# An antibody against the strand tyrosine of a HicB-like antitoxin

A tyrosine on one strand of the target offers an antibody two things at once: a ring to lean against and a backbone to pair with. The target is a HicB-like antitoxin domain-containing protein from Ligilactobacillus, and the binder is an antibody Fv. All structures and binding outcomes here come from computation, not measurement.

Target sequence: MEETFVAYPIVITPEKNNEYYQYLVFLPDFGTYCQANSIIEALRVAVKFIRDYALTNELPPMKLELPHSIGEQLVTFVNLEMSN

Starting antibody: VH: QVQLVQSGAEVKKPGASVKVSCKASGYTFTDYAINWMRQAPGQGLEWMGWIRPDSGETTYADKFQGRVTFTLDTSISTAYMELSRLRSDDTAVYYCARYLAKGLSFFFGKWGQGTLVTVSS VL: DVVMTQSPLSLPVTLGQPASISCRSSQSDLPSYIMVPSHWYLQKPGQSPQLLIYLTSNRLWGVPDRFSGSGSGTDFTLKISRVEAEDVGVYYCMQSLQFISTFGQGTKLEIK

Residues are numbered sequentially along each chain, not by an antibody convention. The tyrosine is target Y33, distinct from light-chain Y33. Each trial makes one or more swaps in the incumbent, the best design so far.

## CDR-H3 and the surrounding loops

Trial 1 makes heavy-chain F106I in CDR-H3, where phenylalanine rests on target F26 and G31. This swap yields a much tighter predicted binder, which becomes the incumbent. Isoleucine meets target F26 and Y33, while nearby heavy-chain K102, L104 and F107 gain contacts with target H68, V11 and I70, respectively. A smaller hydrophobic residue may let the whole loop settle closer.

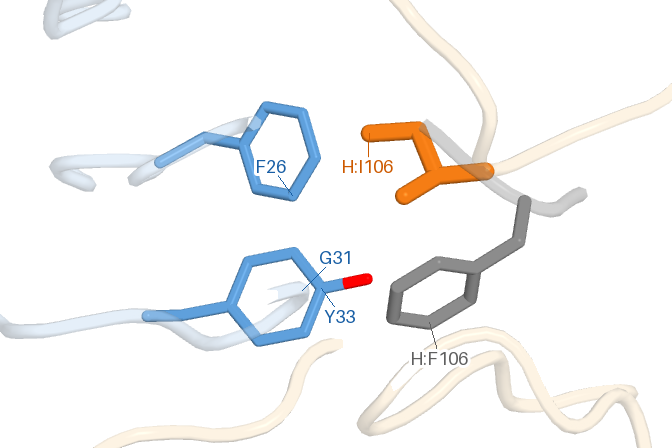
Heavy-chain F106I, with the old side chain gray, the new one orange, and target F26, G31 and Y33 blue. In every panel, a dashed line is a polar contact in that particular model; the text counts only contacts that most of the models share.

Trial 2 combines heavy-chain R52L + light-chain T56S. The CDR-H2 arginine sits near the similarly charged target K63, and the CDR-L2 threonine grazes target N18 and Y21. The variant seems, in the model, to bind less strongly than the incumbent. Leucine finds no stable contact, and serine brushes only target Y21. Any relief of charge repulsion apparently falls short, and the contacts do not explain the loss.

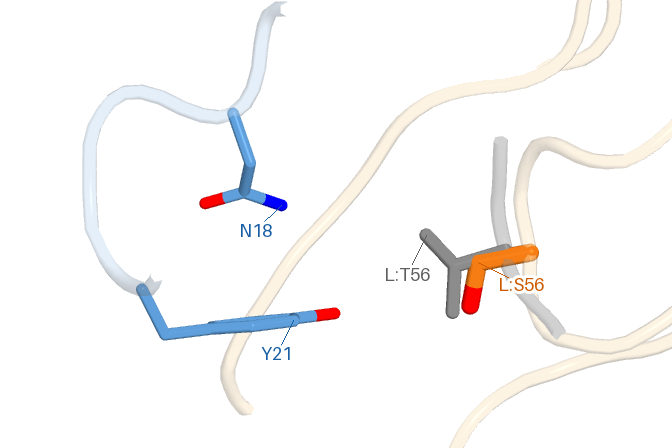
Light-chain T56S beside target N18 and Y21.

Trial 3 makes light-chain V36I in CDR-L1, where valine lies against target Y33. Predicted binding deteriorates. Isoleucine keeps that contact, but light-chain L97 loses target T32, suggesting that the added bulk nudges a neighboring loop.

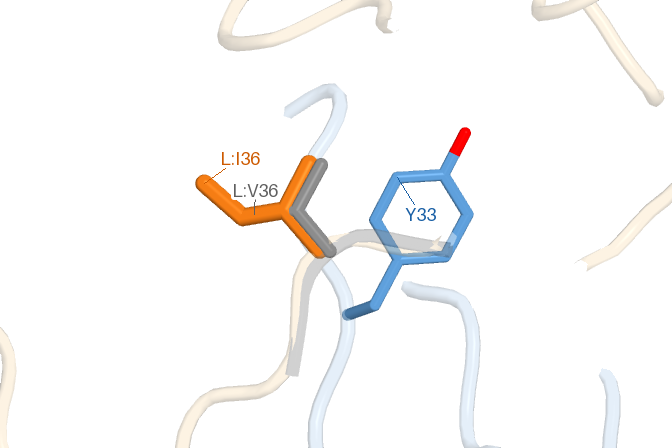
Light-chain V36I beside target Y33.

Trial 4 makes heavy-chain G103K at a CDR-H3 glycine that skims target F26, P28 and P67. The swap yields a far looser binder in the prediction. Lysine forms a salt bridge with target E65 and leans on target P67, so the contacts alone would suggest a gain. The cost of confining a long, charged side chain may outweigh them.

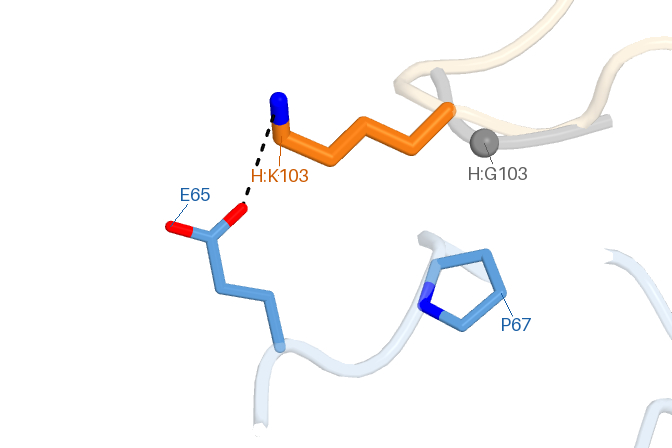
Heavy-chain G103K with target E65 and P67.

## The light-chain loops along the target strands

Trial 5 makes light-chain Q98G in CDR-L3, where glutamine shares a backbone hydrogen bond with target G31. The modelled variant seems to bind about as strongly as the incumbent, and the swap is not kept. Glycine preserves the bond, which needs no side chain.

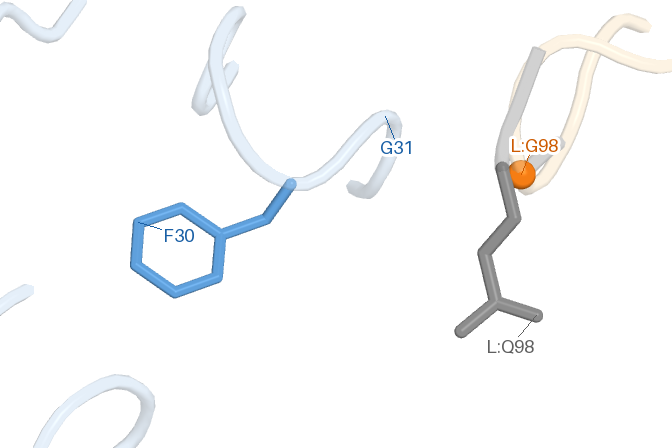
Light-chain Q98G near target F30 and G31.

Trial 6 pairs light-chain S32K + I34F in CDR-L1. Serine makes a backbone hydrogen bond to target Q35, and isoleucine touches F49 on a target helix. Binding is expected to weaken. Lysine only grazes target Q35, while phenylalanine spreads across target T32, Y33 and F49. Meanwhile, light-chain Y33 loses its packing against target K48 and F49 and its hydrogen bond to target D52. The new ring may displace its neighbor, though neither swap is tested alone.

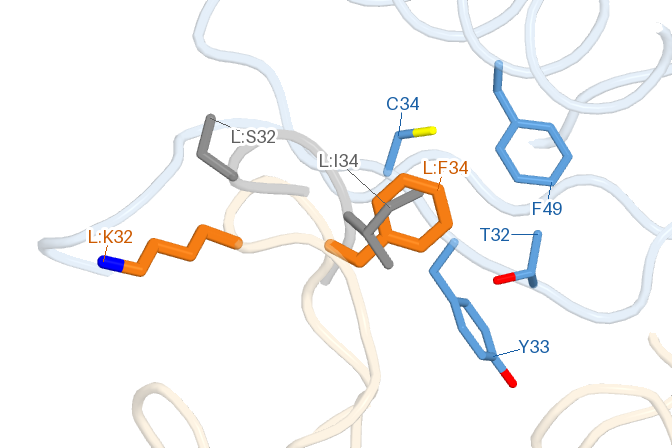
Light-chain S32K + I34F with target T32, Y33, C34 and F49.

Trial 7 makes light-chain M35L. This CDR-L1 methionine nestles among target Y21, L24 and Q35 and pairs its backbone with that of target Y33. The swap yields a much looser predicted binder, with no reliable bound arrangement. Leucine is similarly hydrophobic, but its forked end may not fit where flexible, unbranched methionine does.

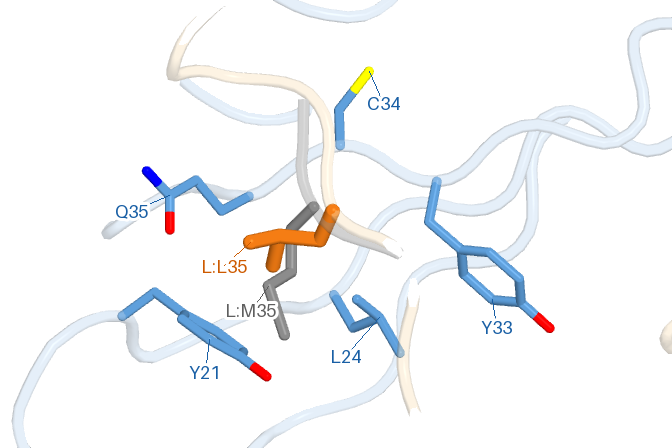
Light-chain M35L with target Y21, L24, Y33, C34 and Q35.

Trial 8 pairs light-chain L55H + S57P in CDR-L2. Leucine contacts target T13 and L24, and serine hydrogen-bonds to target E15. Computed binding seems about as strong as that of the incumbent, which stays. Histidine touches target L24 and Y33 and hydrogen-bonds to the latter, while proline merely brushes target N17 and N18. Heavy-chain K102 also lets go of target H68, so gains and losses plausibly cancel.

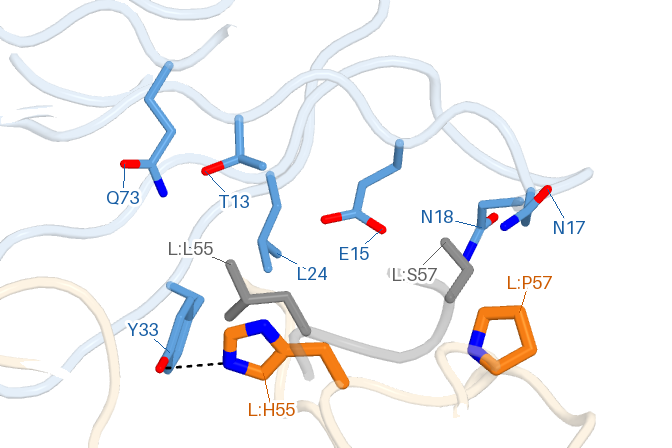
Light-chain L55H + S57P with target T13, E15, N17, N18, L24 and Y33.

Trial 9 combines heavy-chain K102R with light-chain Y33F + M35R + P37G. The lysine pairs backbones with target H68. The tyrosine lies against target C34, V45, K48 and F49 and hydrogen-bonds to target Q35 and D52, while the methionine and proline both contact target L24 and Y33. Predicted binding deteriorates sharply, and the antibody cannot be placed with confidence. Putting a charge near target L24, removing a hydroxyl and loosening CDR-L1 could each contribute.

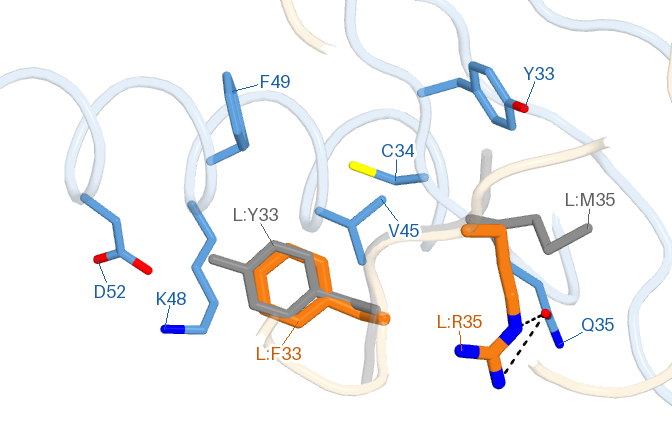
Light-chain Y33F + M35R with target Y33, C34, Q35, V45, K48, F49 and D52.

## Where both chains meet target Y33

Trial 10 combines heavy-chain G103T + light-chain M35V. The glycine lightly touches target F26, P28 and P67, and the methionine sits among target Y21, L24 and Q35. Together the swaps yield a far tighter predicted binder, the new incumbent. Threonine rests on target P67. Valine contacts target Y21, Y33, C34 and Q35 and retains the backbone pairing. Heavy-chain L104 gains a backbone hydrogen bond to target Y33 but leaves target V11, and heavy-chain K102 leaves target H68.

Valine branches right next to the backbone and favors extended strands, which may explain why it fits where leucine does not. Threonine is likewise compact and neutral where lysine is long and charged. The credit, however, belongs to the pair.

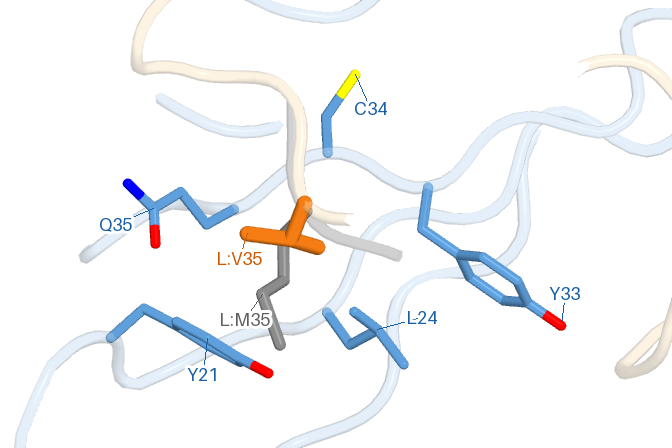
Light-chain M35V with target Y21, L24, Y33, C34 and Q35.

Trial 11 makes heavy-chain S105G at a CDR-H3 serine that skims target F26 and Y33. In the prediction, the variant seems to bind about as strongly as the incumbent, which stays. Glycine skims the same residues. Heavy-chain T103 gains a backbone hydrogen bond to target Q73, while heavy-chain I106 loses target Y33. The serine side chain probably contributes little.

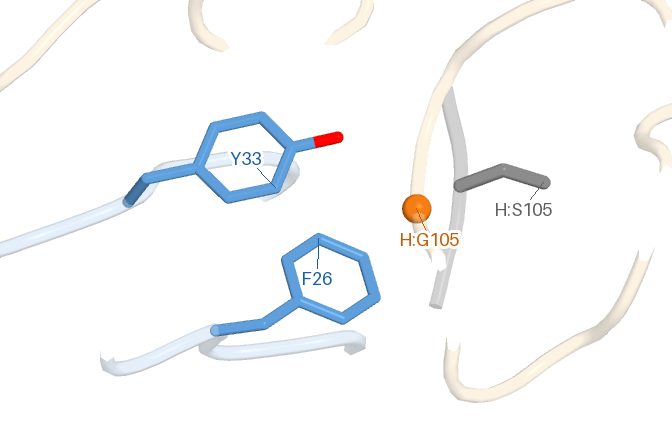
Heavy-chain S105G near target F26 and Y33.

Trial 12 combines heavy-chain T103F with light-chain P37F + Q98S + F99V. Threonine touches target P67, proline touches target Y33, glutamine pairs with target G31, and phenylalanine covers target D29, F30 and G31. Binding is expected to deteriorate greatly, and no dependable complex emerges. Two new rings may crowd the interface while another is taken away, but the effects cannot be separated.

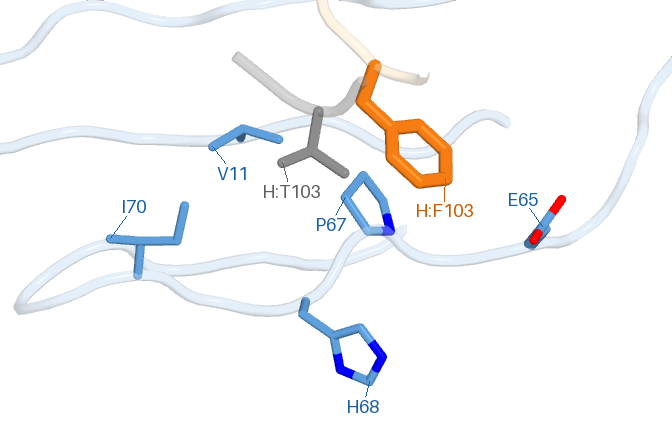
Heavy-chain T103F with target V11, E65, P67, H68 and I70.

Trial 13 combines heavy-chain D54S + S105M with light-chain P37A + F99P. The CDR-H2 aspartate forms a salt bridge with target K63, and the serine grazes target F26 and Y33. The proline rests on target Y33, and the phenylalanine spans target D29 to G31. These swaps yield a much looser computed binder, with a placement too uncertain to interpret. Losing the acidic group and trimming two packing residues are plausible causes.

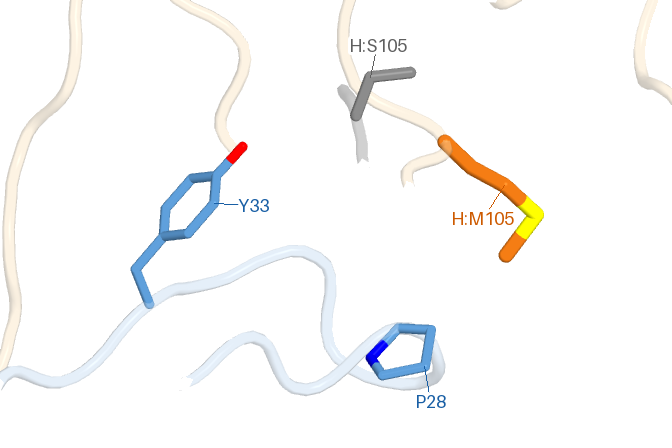
Heavy-chain S105M near target P28 and Y33.

Trial 14 combines heavy-chain S105G + I106P with light-chain S38V + T56D. The heavy-chain serine brushes target F26 and Y33, and the isoleucine presses on both and on target G31. Neither light-chain residue has a lasting target contact. The modelled variant seems to bind more strongly and becomes the incumbent. Proline holds target F26 and Y33, glycine still grazes them, aspartate brushes target Y21, and valine has no stable target contact. Heavy-chain T103 gains a backbone hydrogen bond to target Q73.

S105G alone produces that bond without a predicted benefit, so the gain appears to need at least one other swap. Proline may steady CDR-H3 in its bound shape, but no trial isolates it.

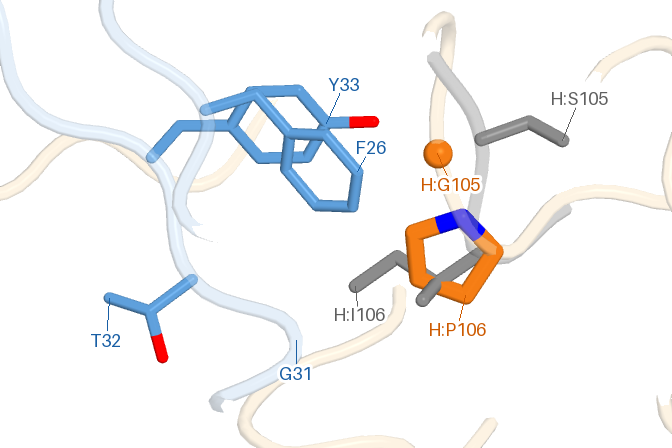
Heavy-chain S105G + I106P with target F26, G31, T32 and Y33.

Trial 15 makes heavy-chain L104W in CDR-H3, where leucine has a backbone hydrogen bond to target Y33. Predicted binding deteriorates. Tryptophan keeps the bond and reaches target I70 and Q73, but heavy-chain D54 loses its salt bridge, and light-chain V35 and F99 lose target C34 and D29, respectively. The large ring may win local contacts by shifting the rest of the antibody.

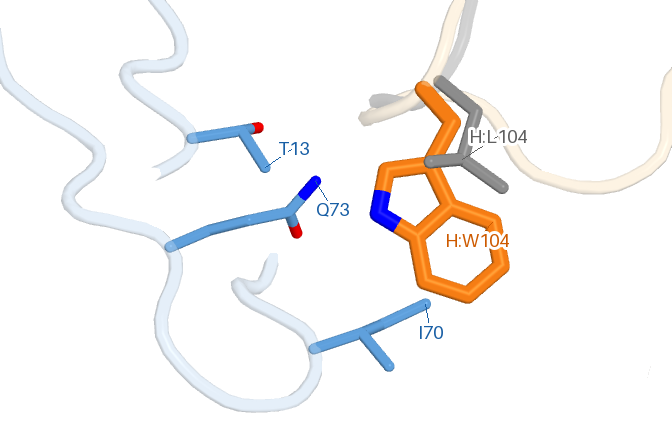
Heavy-chain L104W with target T13, I70 and Q73.

## The whole interface

The design from trial 14 ranks best, with a confidently modelled interface and far stronger predicted binding than the start. Relative to the start, it carries heavy-chain G103T + S105G + F106P and light-chain M35V + S38V + T56D.

Final antibody: VH: QVQLVQSGAEVKKPGASVKVSCKASGYTFTDYAINWMRQAPGQGLEWMGWIRPDSGETTYADKFQGRVTFTLDTSISTAYMELSRLRSDDTAVYYCARYLAKTLGPFFGKWGQGTLVTVSS VL: DVVMTQSPLSLPVTLGQPASISCRSSQSDLPSYIVVPVHWYLQKPGQSPQLLIYLDSNRLWGVPDRFSGSGSGTDFTLKISRVEAEDVGVYYCMQSLQFISTFGQGTKLEIK

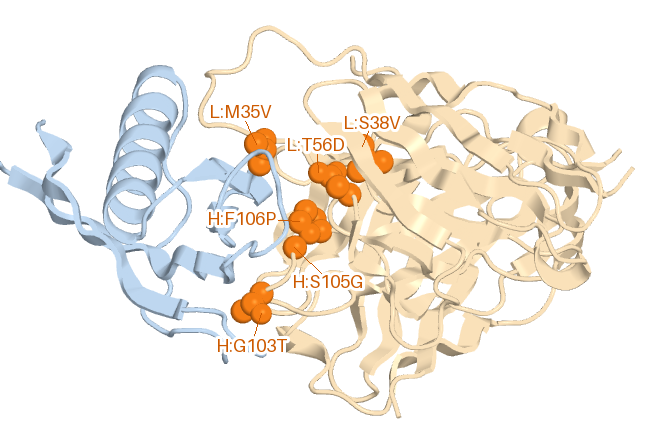
The final complex, with the target pale blue, the binder pale orange, and side chains that differ from the start as orange spheres.

The predictions favor a binder that pairs backbones with the target strand, through light-chain positions 33, 35 and 98 against target Q35, Y33 and G31, respectively. Around those bonds, the favored design keeps light-chain Y33 and I34 against the target helix, a compact valine at light-chain 35, light-chain P37 on target Y33, and the ring of light-chain F99 over target D29 to G31. Acidic heavy-chain D54 complements target K63. Support for these side chains comes from contacts and combined swaps, so their individual worth is uncertain.

In CDR-H3, the predictions favor modest size: threonine at heavy-chain 103, leucine at 104, and isoleucine or proline at 106 against target F26 and Y33. Heavy-chain 105 and light-chain 98 tolerate glycine. The predictions disfavor lysine at heavy-chain 103, tryptophan at heavy-chain 104, leucine at light-chain 35 and isoleucine at light-chain 36. On this surface they tend to reward compact side chains that leave the neighboring loops seated.